# Designing a minibinder against elongation factor 1-beta

An arginine stands among hydrophobic side chains on the last strand of the target, elongation factor 1-beta from Thermoprotei. A 68-residue minibinder pairs its first strand with that one, while a loop and a helix touch the surface nearby. Every structure here is predicted, and every binding outcome is computed from those structures rather than measured.

Target sequence: MVAMGRVVAIVRVLPEDVETPPERIIDAIKRSLPPETYEVLKTRVEPVAFGINAVYVWIAMPEDIEGGTSDLERRLTEAPGVSQIDVVSVSRLIE

Starting binder: ETLLEKVRDKDGRTVFKVSELDDDDEAYYVRVDGDNLEIYMSIDSPKPEVNKVFSPELVADILALNAA

In silico complex, binder last:
Amino acid sequence: MVAMGRVVAIVRVLPEDVETPPERIIDAIKRSLPPETYEVLKTRVEPVAFGINAVYVWIAMPEDIEGGTSDLERRLTEAPGVSQIDVVSVSRLIE
Amino acid sequence: ETLLEKVRDKDGRTVFKVSELDDDDEAYYVRVDGDNLEIYMSIDSPKPEVNKVFSPELVADILALNAA
């Protein structure tokens, strides 16, 4: 049996409402992702303009998942409080 | 845990960005030239760094991605 590798997608997430605390956005994201498939490894909050905070999320997923990041992107876009997402990079995870 | 990403430098040449998950401000770049791996501290640095030791697993992953 060949062990499957993982990749990490770094996703920039913009909130719908600038008054929503970034912690609530992060929690909504975690609740929106099936844990058997996706693992949130790290988050970072970055101010980007005039009270807007982007949330960067490092998400591990199987490298061979059908459709690449398409399912991840759909789930993140549908997460409560999320306005926009942008996949910044996809990297192989070396464990 | 190490992240490995295939990227392009300003001249369009393939470069491998290597970073650590828990220290994402510290990245280095690897260029493959035949059998040689050259290490750079920025993607467009003119001068390679010569004192980096690679794990066999990282070397194998870089070579596999470079061949694809």

Each design is made from the best one so far, the incumbent, and compared with it. All swaps are in the binder.

1. Leu4Ser changes a strand residue that pairs with the backbone of target Arg92 and rests on Ile94, while Leu21Met changes a loop residue touching target Leu41, Lys42 and Trp58. Is this design predicted to at least match the start? No, it falls far short. No reliable binding pose emerges, and the effects of the two swaps cannot be separated.

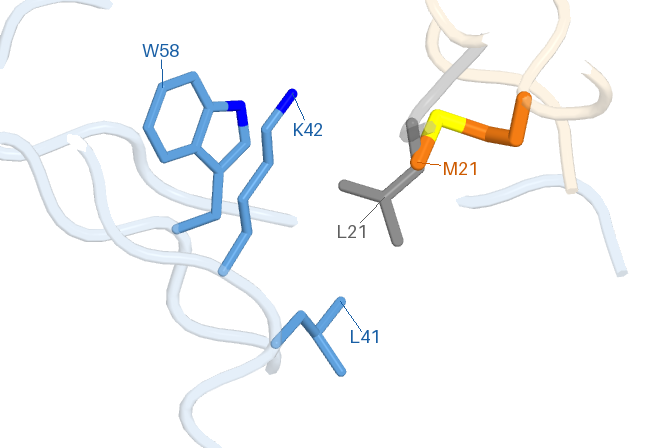
Leu21Met is overlaid on the earlier pose, with the old side chain gray, the new one orange, and target Leu41, Lys42 and Trp58 blue. Dashes in these pictures mark polar contacts in a single prediction; some don't hold up in repeat predictions, and the text doesn't count them.

2. Leu4Gln alone replaces the leucine lying against target Ile94. Might this design be expected to bind more poorly? Yes, much poorer binding is expected. The binder cannot be placed with confidence, perhaps because a polar amide is a poor partner for the hydrocarbon of isoleucine.

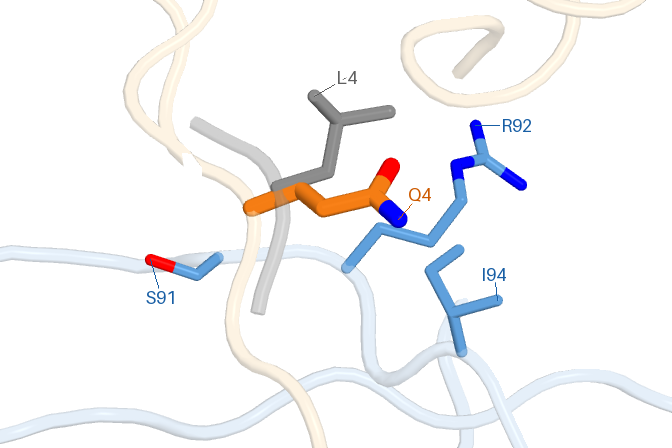
Leu4Gln is overlaid on the earlier pose beside target Ser91, Arg92 and Ile94.

3. Asp61Gln alters a helix residue that leans on target Ile94. Does it improve the modelled fit? Yes, predicted binding improves greatly, and this design becomes the incumbent. Gln61 keeps that contact and adds a hydrogen bond to target Arg92, probably because its extra methylene provides the reach.

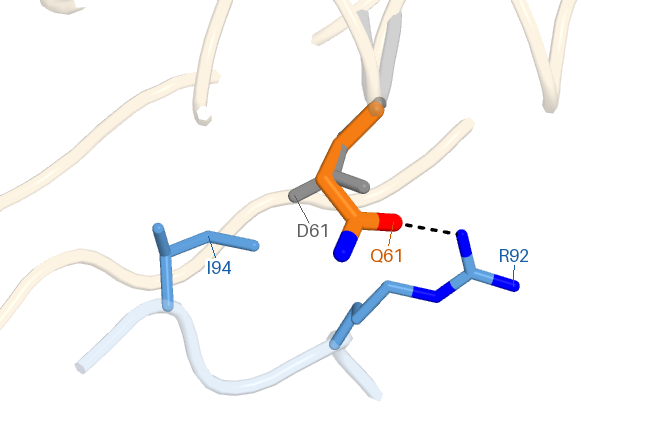
Asp61Gln is shown with target Arg92 and Ile94.

4. Leu3Pro replaces a strand residue that sits against target Val8. Would it tighten or loosen the predicted grip? Loosen it, severely. No dependable pose is found. Proline lacks a backbone NH and restricts the chain, so it may distort the pairing strand as well as remove leucine's packing.

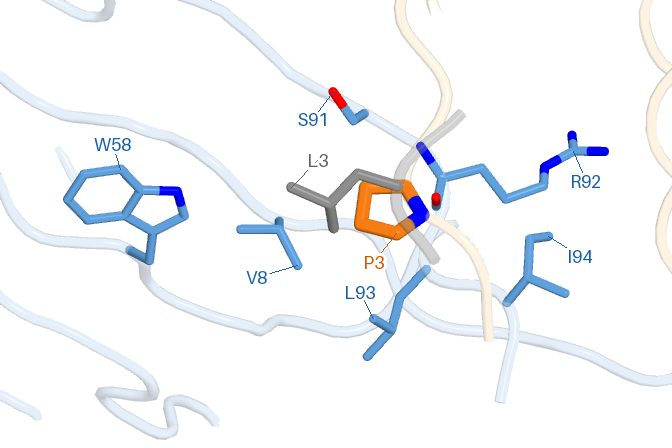
Leu3Pro is overlaid on the earlier pose near target Val8, Trp58 and Leu93.

5. Glu5Tyr changes a residue touching target Ser91, and Asp24Tyr changes one salt-bridged to target Lys42 and Arg44. Is the binder predicted to attach better afterward? No, far less well. Its placement becomes uncertain. Losing the salt bridges is a plausible cause, though either bulky ring could contribute.

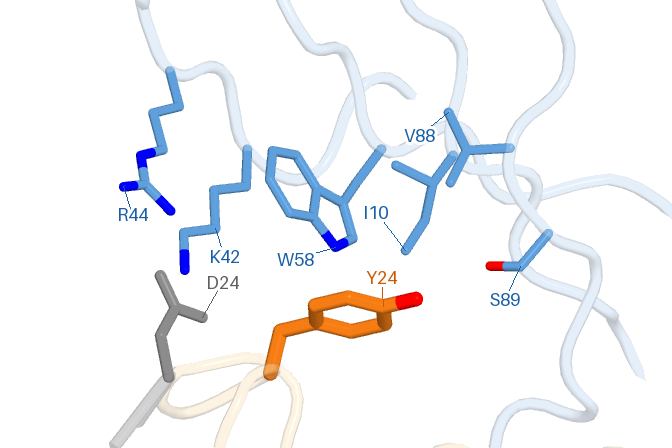
Asp24Tyr is shown with target residues including Lys42, Arg44 and Trp58.

6. Gln61Glu puts a charge on the side chain that hydrogen-bonds to target Arg92 and touches Ile94. Is this design at least as good as the incumbent? Yes, predicted binding is about the same, though Gln61 stays. Glutamate keeps the packing and forms a salt bridge with the arginine, suggesting that length matters more here than charge.

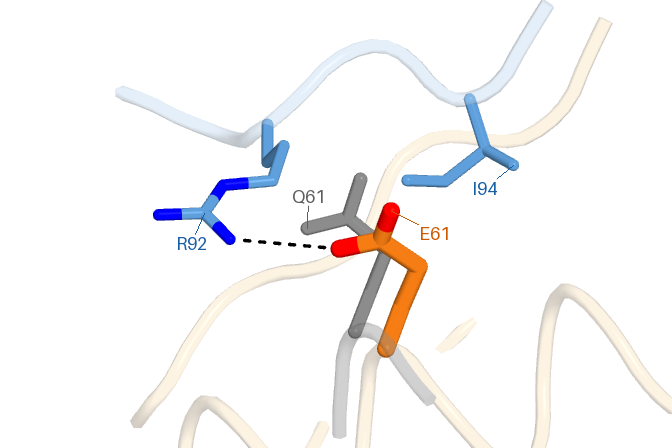
Gln61Glu is shown with target Arg92 and Ile94.

7. Thr2Asn replaces a strand residue that meets target Ile94 through both packing and a backbone hydrogen bond. Should poorer binding be expected? Yes, the prediction is worse. Both contacts persist, and binder Asp24 gains packing against target Arg44, so the contacts do not explain the decline. Threonine's greater preference for strands might.

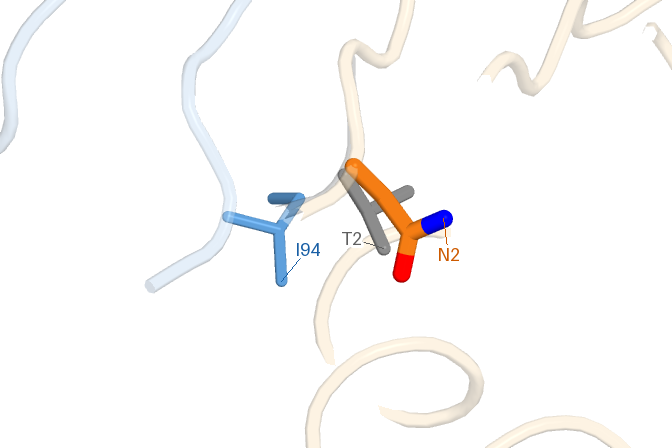
Thr2Asn is shown beside target Ile94.

8. Leu4Thr shortens the residue that pairs with target Arg92 and rests on Ile94. Does it improve complementarity? No, predicted binding worsens sharply. Thr4 keeps both contacts, but binder Thr2 and Glu5 lose their packing on target Ile94 and Ser91 respectively, and binder Gln61 loses its hydrogen bond to the arginine. Leucine seems to help seat the surrounding interface.

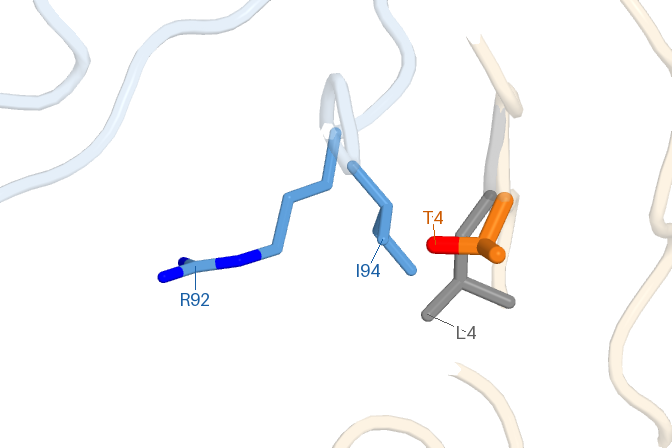
Leu4Thr is shown with target Arg92 and Ile94.

9. Leu3Glu puts an acid where leucine meets target Val8. Would the modelled grip tighten or loosen? It loosens greatly. The binder finds no convincing position, probably because a carboxylate is costly to place against a hydrophobic surface.

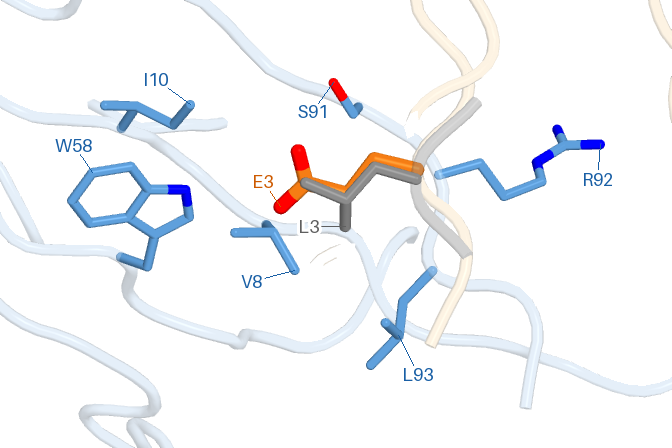
Leu3Glu is overlaid on the earlier pose near target Val8, Ile10, Trp58 and Leu93.

10. Leu3His changes the same neighbor of target Val8, and Leu65Ile changes a helix residue lying along target Arg92. Does the binder now attach better? No, it is predicted to attach much less well. No trustworthy pose results. The other swaps at position 3 make histidine the likelier cause, but Leu65Ile is not tested alone.

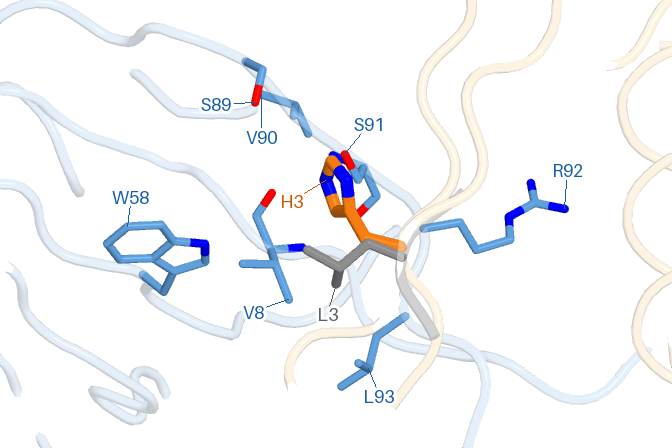
Leu3His is overlaid on the earlier pose near target Val8, Trp58 and Leu93.

11. Ala64Glu lengthens a helix residue that has no consistent contact with the target. Does this design clear the bar set by the incumbent? Yes, it surpasses it in predicted binding and takes its place. Glu64 forms a salt bridge with target Arg92, which apparently outweighs the loss of packing between binder Thr2 and target Ile94.

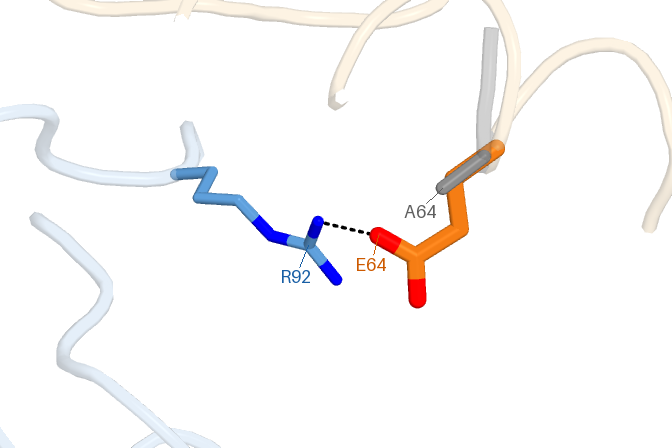
Ala64Glu is shown with target Arg92.

12. Glu1Ser removes an acid that touches target Leu93 and lies near the like charge of Glu95, while Leu58Thr changes a helix residue that only grazes target Ile94. Might the pair bind more poorly? No, better binding is expected, and both swaps are carried forward. Ser1 merely brushes the target's last residues, Thr58 settles against Ile94, and binder Thr2 regains its packing there. Reduced repulsion, closer packing or both may be responsible.

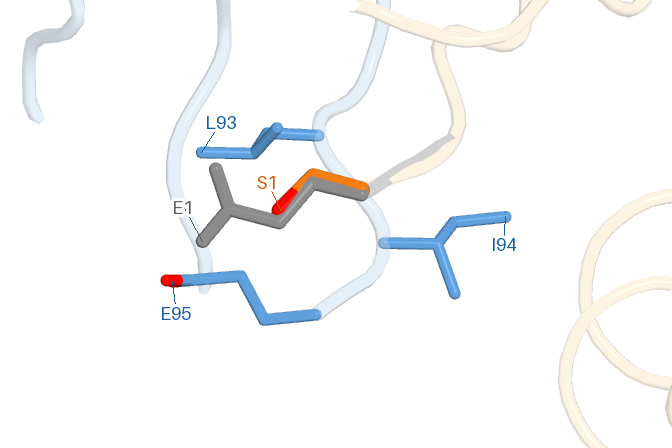
Glu1Ser is shown with target Leu93, Ile94 and Glu95.

13. Leu4Val puts a smaller hydrophobic residue in place of the leucine on target Ile94. Does the interface fit better? No, computed binding worsens. Val4 keeps the backbone bond to target Arg92 but loses the isoleucine contact, while binder Leu3 gains one with target Leu93. Valine appears too short for this position.

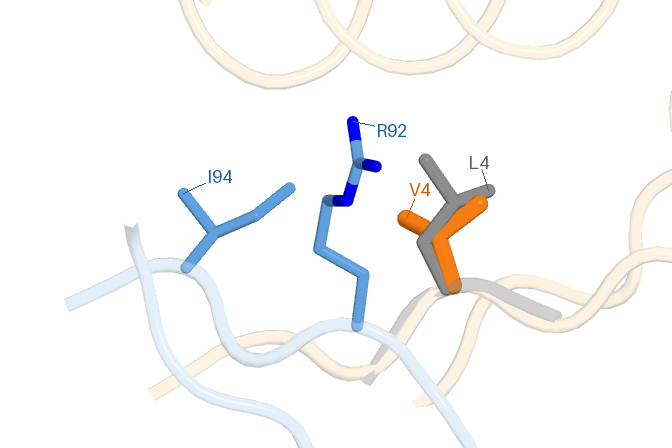
Leu4Val is shown with target Arg92 and Ile94.

14. Thr2Val changes the strand partner of target Ile94, and Gln61Glu changes the helix residue touching both that isoleucine and Arg92. Would they tighten or loosen the predicted grip? Loosen it. Val2 keeps threonine's contacts and Glu61 forms a salt bridge with the arginine, so the contacts offer no clear reason. Threonine's hydroxyl may matter, or Glu61, harmless earlier, may now repel binder Glu64.

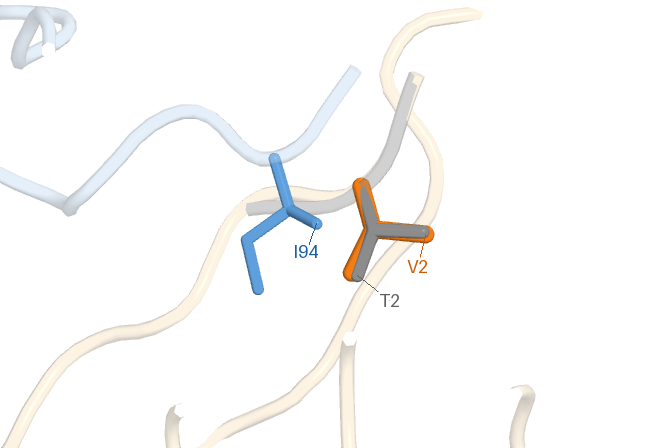
Thr2Val is shown beside target Ile94.

15. Leu4Glu replaces the leucine against target Ile94, and Glu64Ser replaces the acid paired with target Arg92. Is attachment expected to be better than before? No, it should be far worse. The model cannot settle on a pose. A charge beside isoleucine and a missing salt bridge could both contribute.

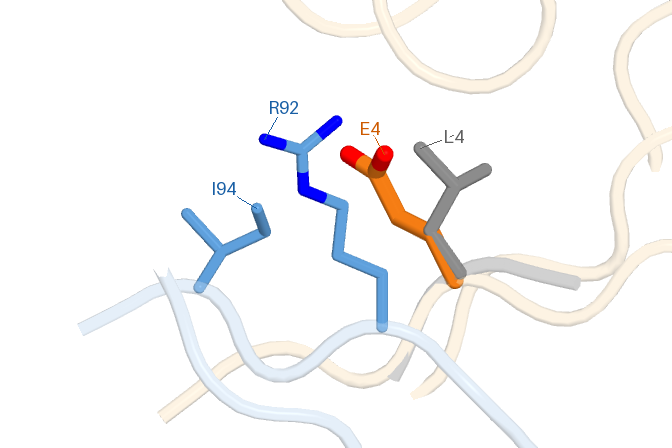
Leu4Glu is shown with target Arg92 and Ile94.

16. Leu3Glu is now made in the current incumbent, where leucine still touches target Val8. Does this design at least hold level? No, predicted binding falls far short. Glu3 hydrogen-bonds to target Trp58, but binder Asp25 loses its salt bridge with target Arg44. The new polar contact seems a poor substitute for hydrophobic packing.

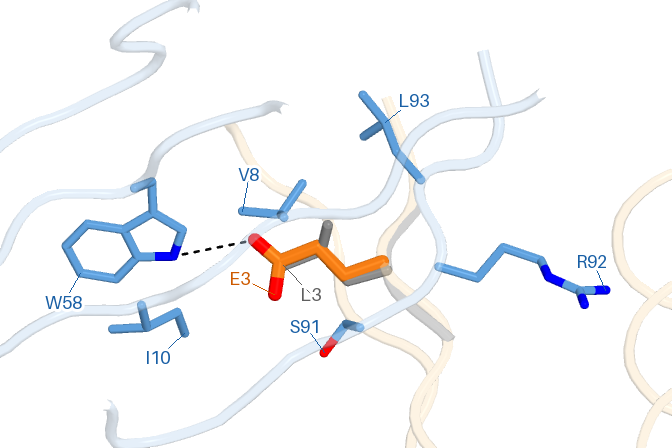
Leu3Glu is shown near target Val8, Ile10, Trp58 and Leu93.

17. Leu4Trp enlarges the residue on target Ile94, and Asp24Gln neutralizes the partner of target Lys42 and Arg44. Might weaker binding be expected? Yes, much weaker binding is predicted. Trp4 keeps leucine's contacts, while Gln24 trades its salt bridges for packing and a hydrogen bond with target Trp58. Binder Thr2 gains a hydrogen bond and Leu3 gains packing, but Thr2 and Glu5 lose their packing and Asp25 its salt bridge. Crowding and lost charge pairing are both plausible causes.

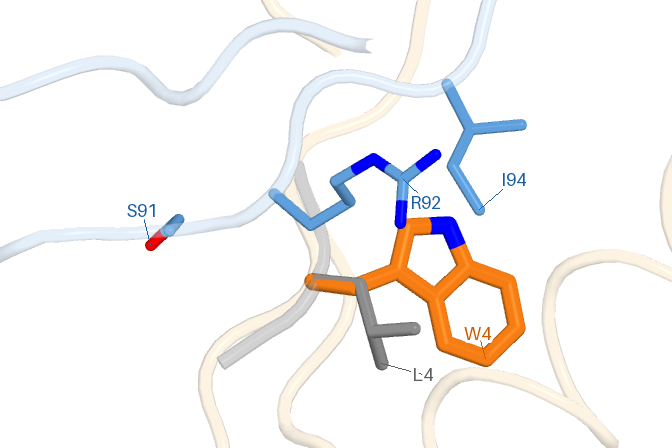
Leu4Trp is shown with target Ser91, Arg92 and Ile94.

The best overall is design 12, which carries Glu1Ser, Leu58Thr, Asp61Gln and Ala64Glu and is predicted to bind far better than the start.

Its sequence: STLLEKVRDKDGRTVFKVSELDDDDEAYYVRVDGDNLEIYMSIDSPKPEVNKVFSPETVAQILELNAA

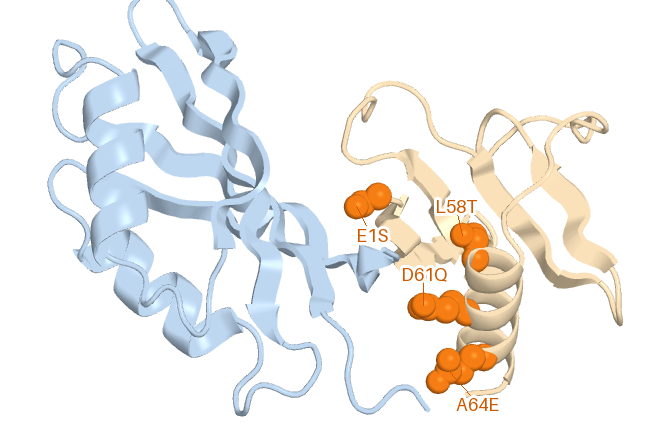
The final complex shows the target in pale blue and the binder in pale orange, with side chains that differ from the start as orange spheres.

The predictions favor a binder strand whose positions 2 and 4 pair with the backbones of target Ile94 and Arg92. They prefer threonine at 2, leucine at 3 against target Val8, and leucine at 4 against target Ile94. Every design that replaces either leucine fares worse, which argues against polar or charged residues at both positions, proline at 3 and shorter side chains at 4.

On the binder's helix, they favor side chains long enough to reach target Arg92: glutamine at 61, where glutamate does as well while 64 is alanine, and glutamate at 64, with Leu65 packed alongside. Binder Glu57 and Thr58 help cover target Ile94, and Thr58 is favored together with a neutral serine at 1, near target Glu95.

In the loop, the favored design keeps Leu21 against target Leu41 and Trp58, and the acids Asp24 and Asp25 facing the target's basic patch of Lys42 and Arg44. Preserving these looks prudent, though the evidence is weaker because no loop swap there is tested alone.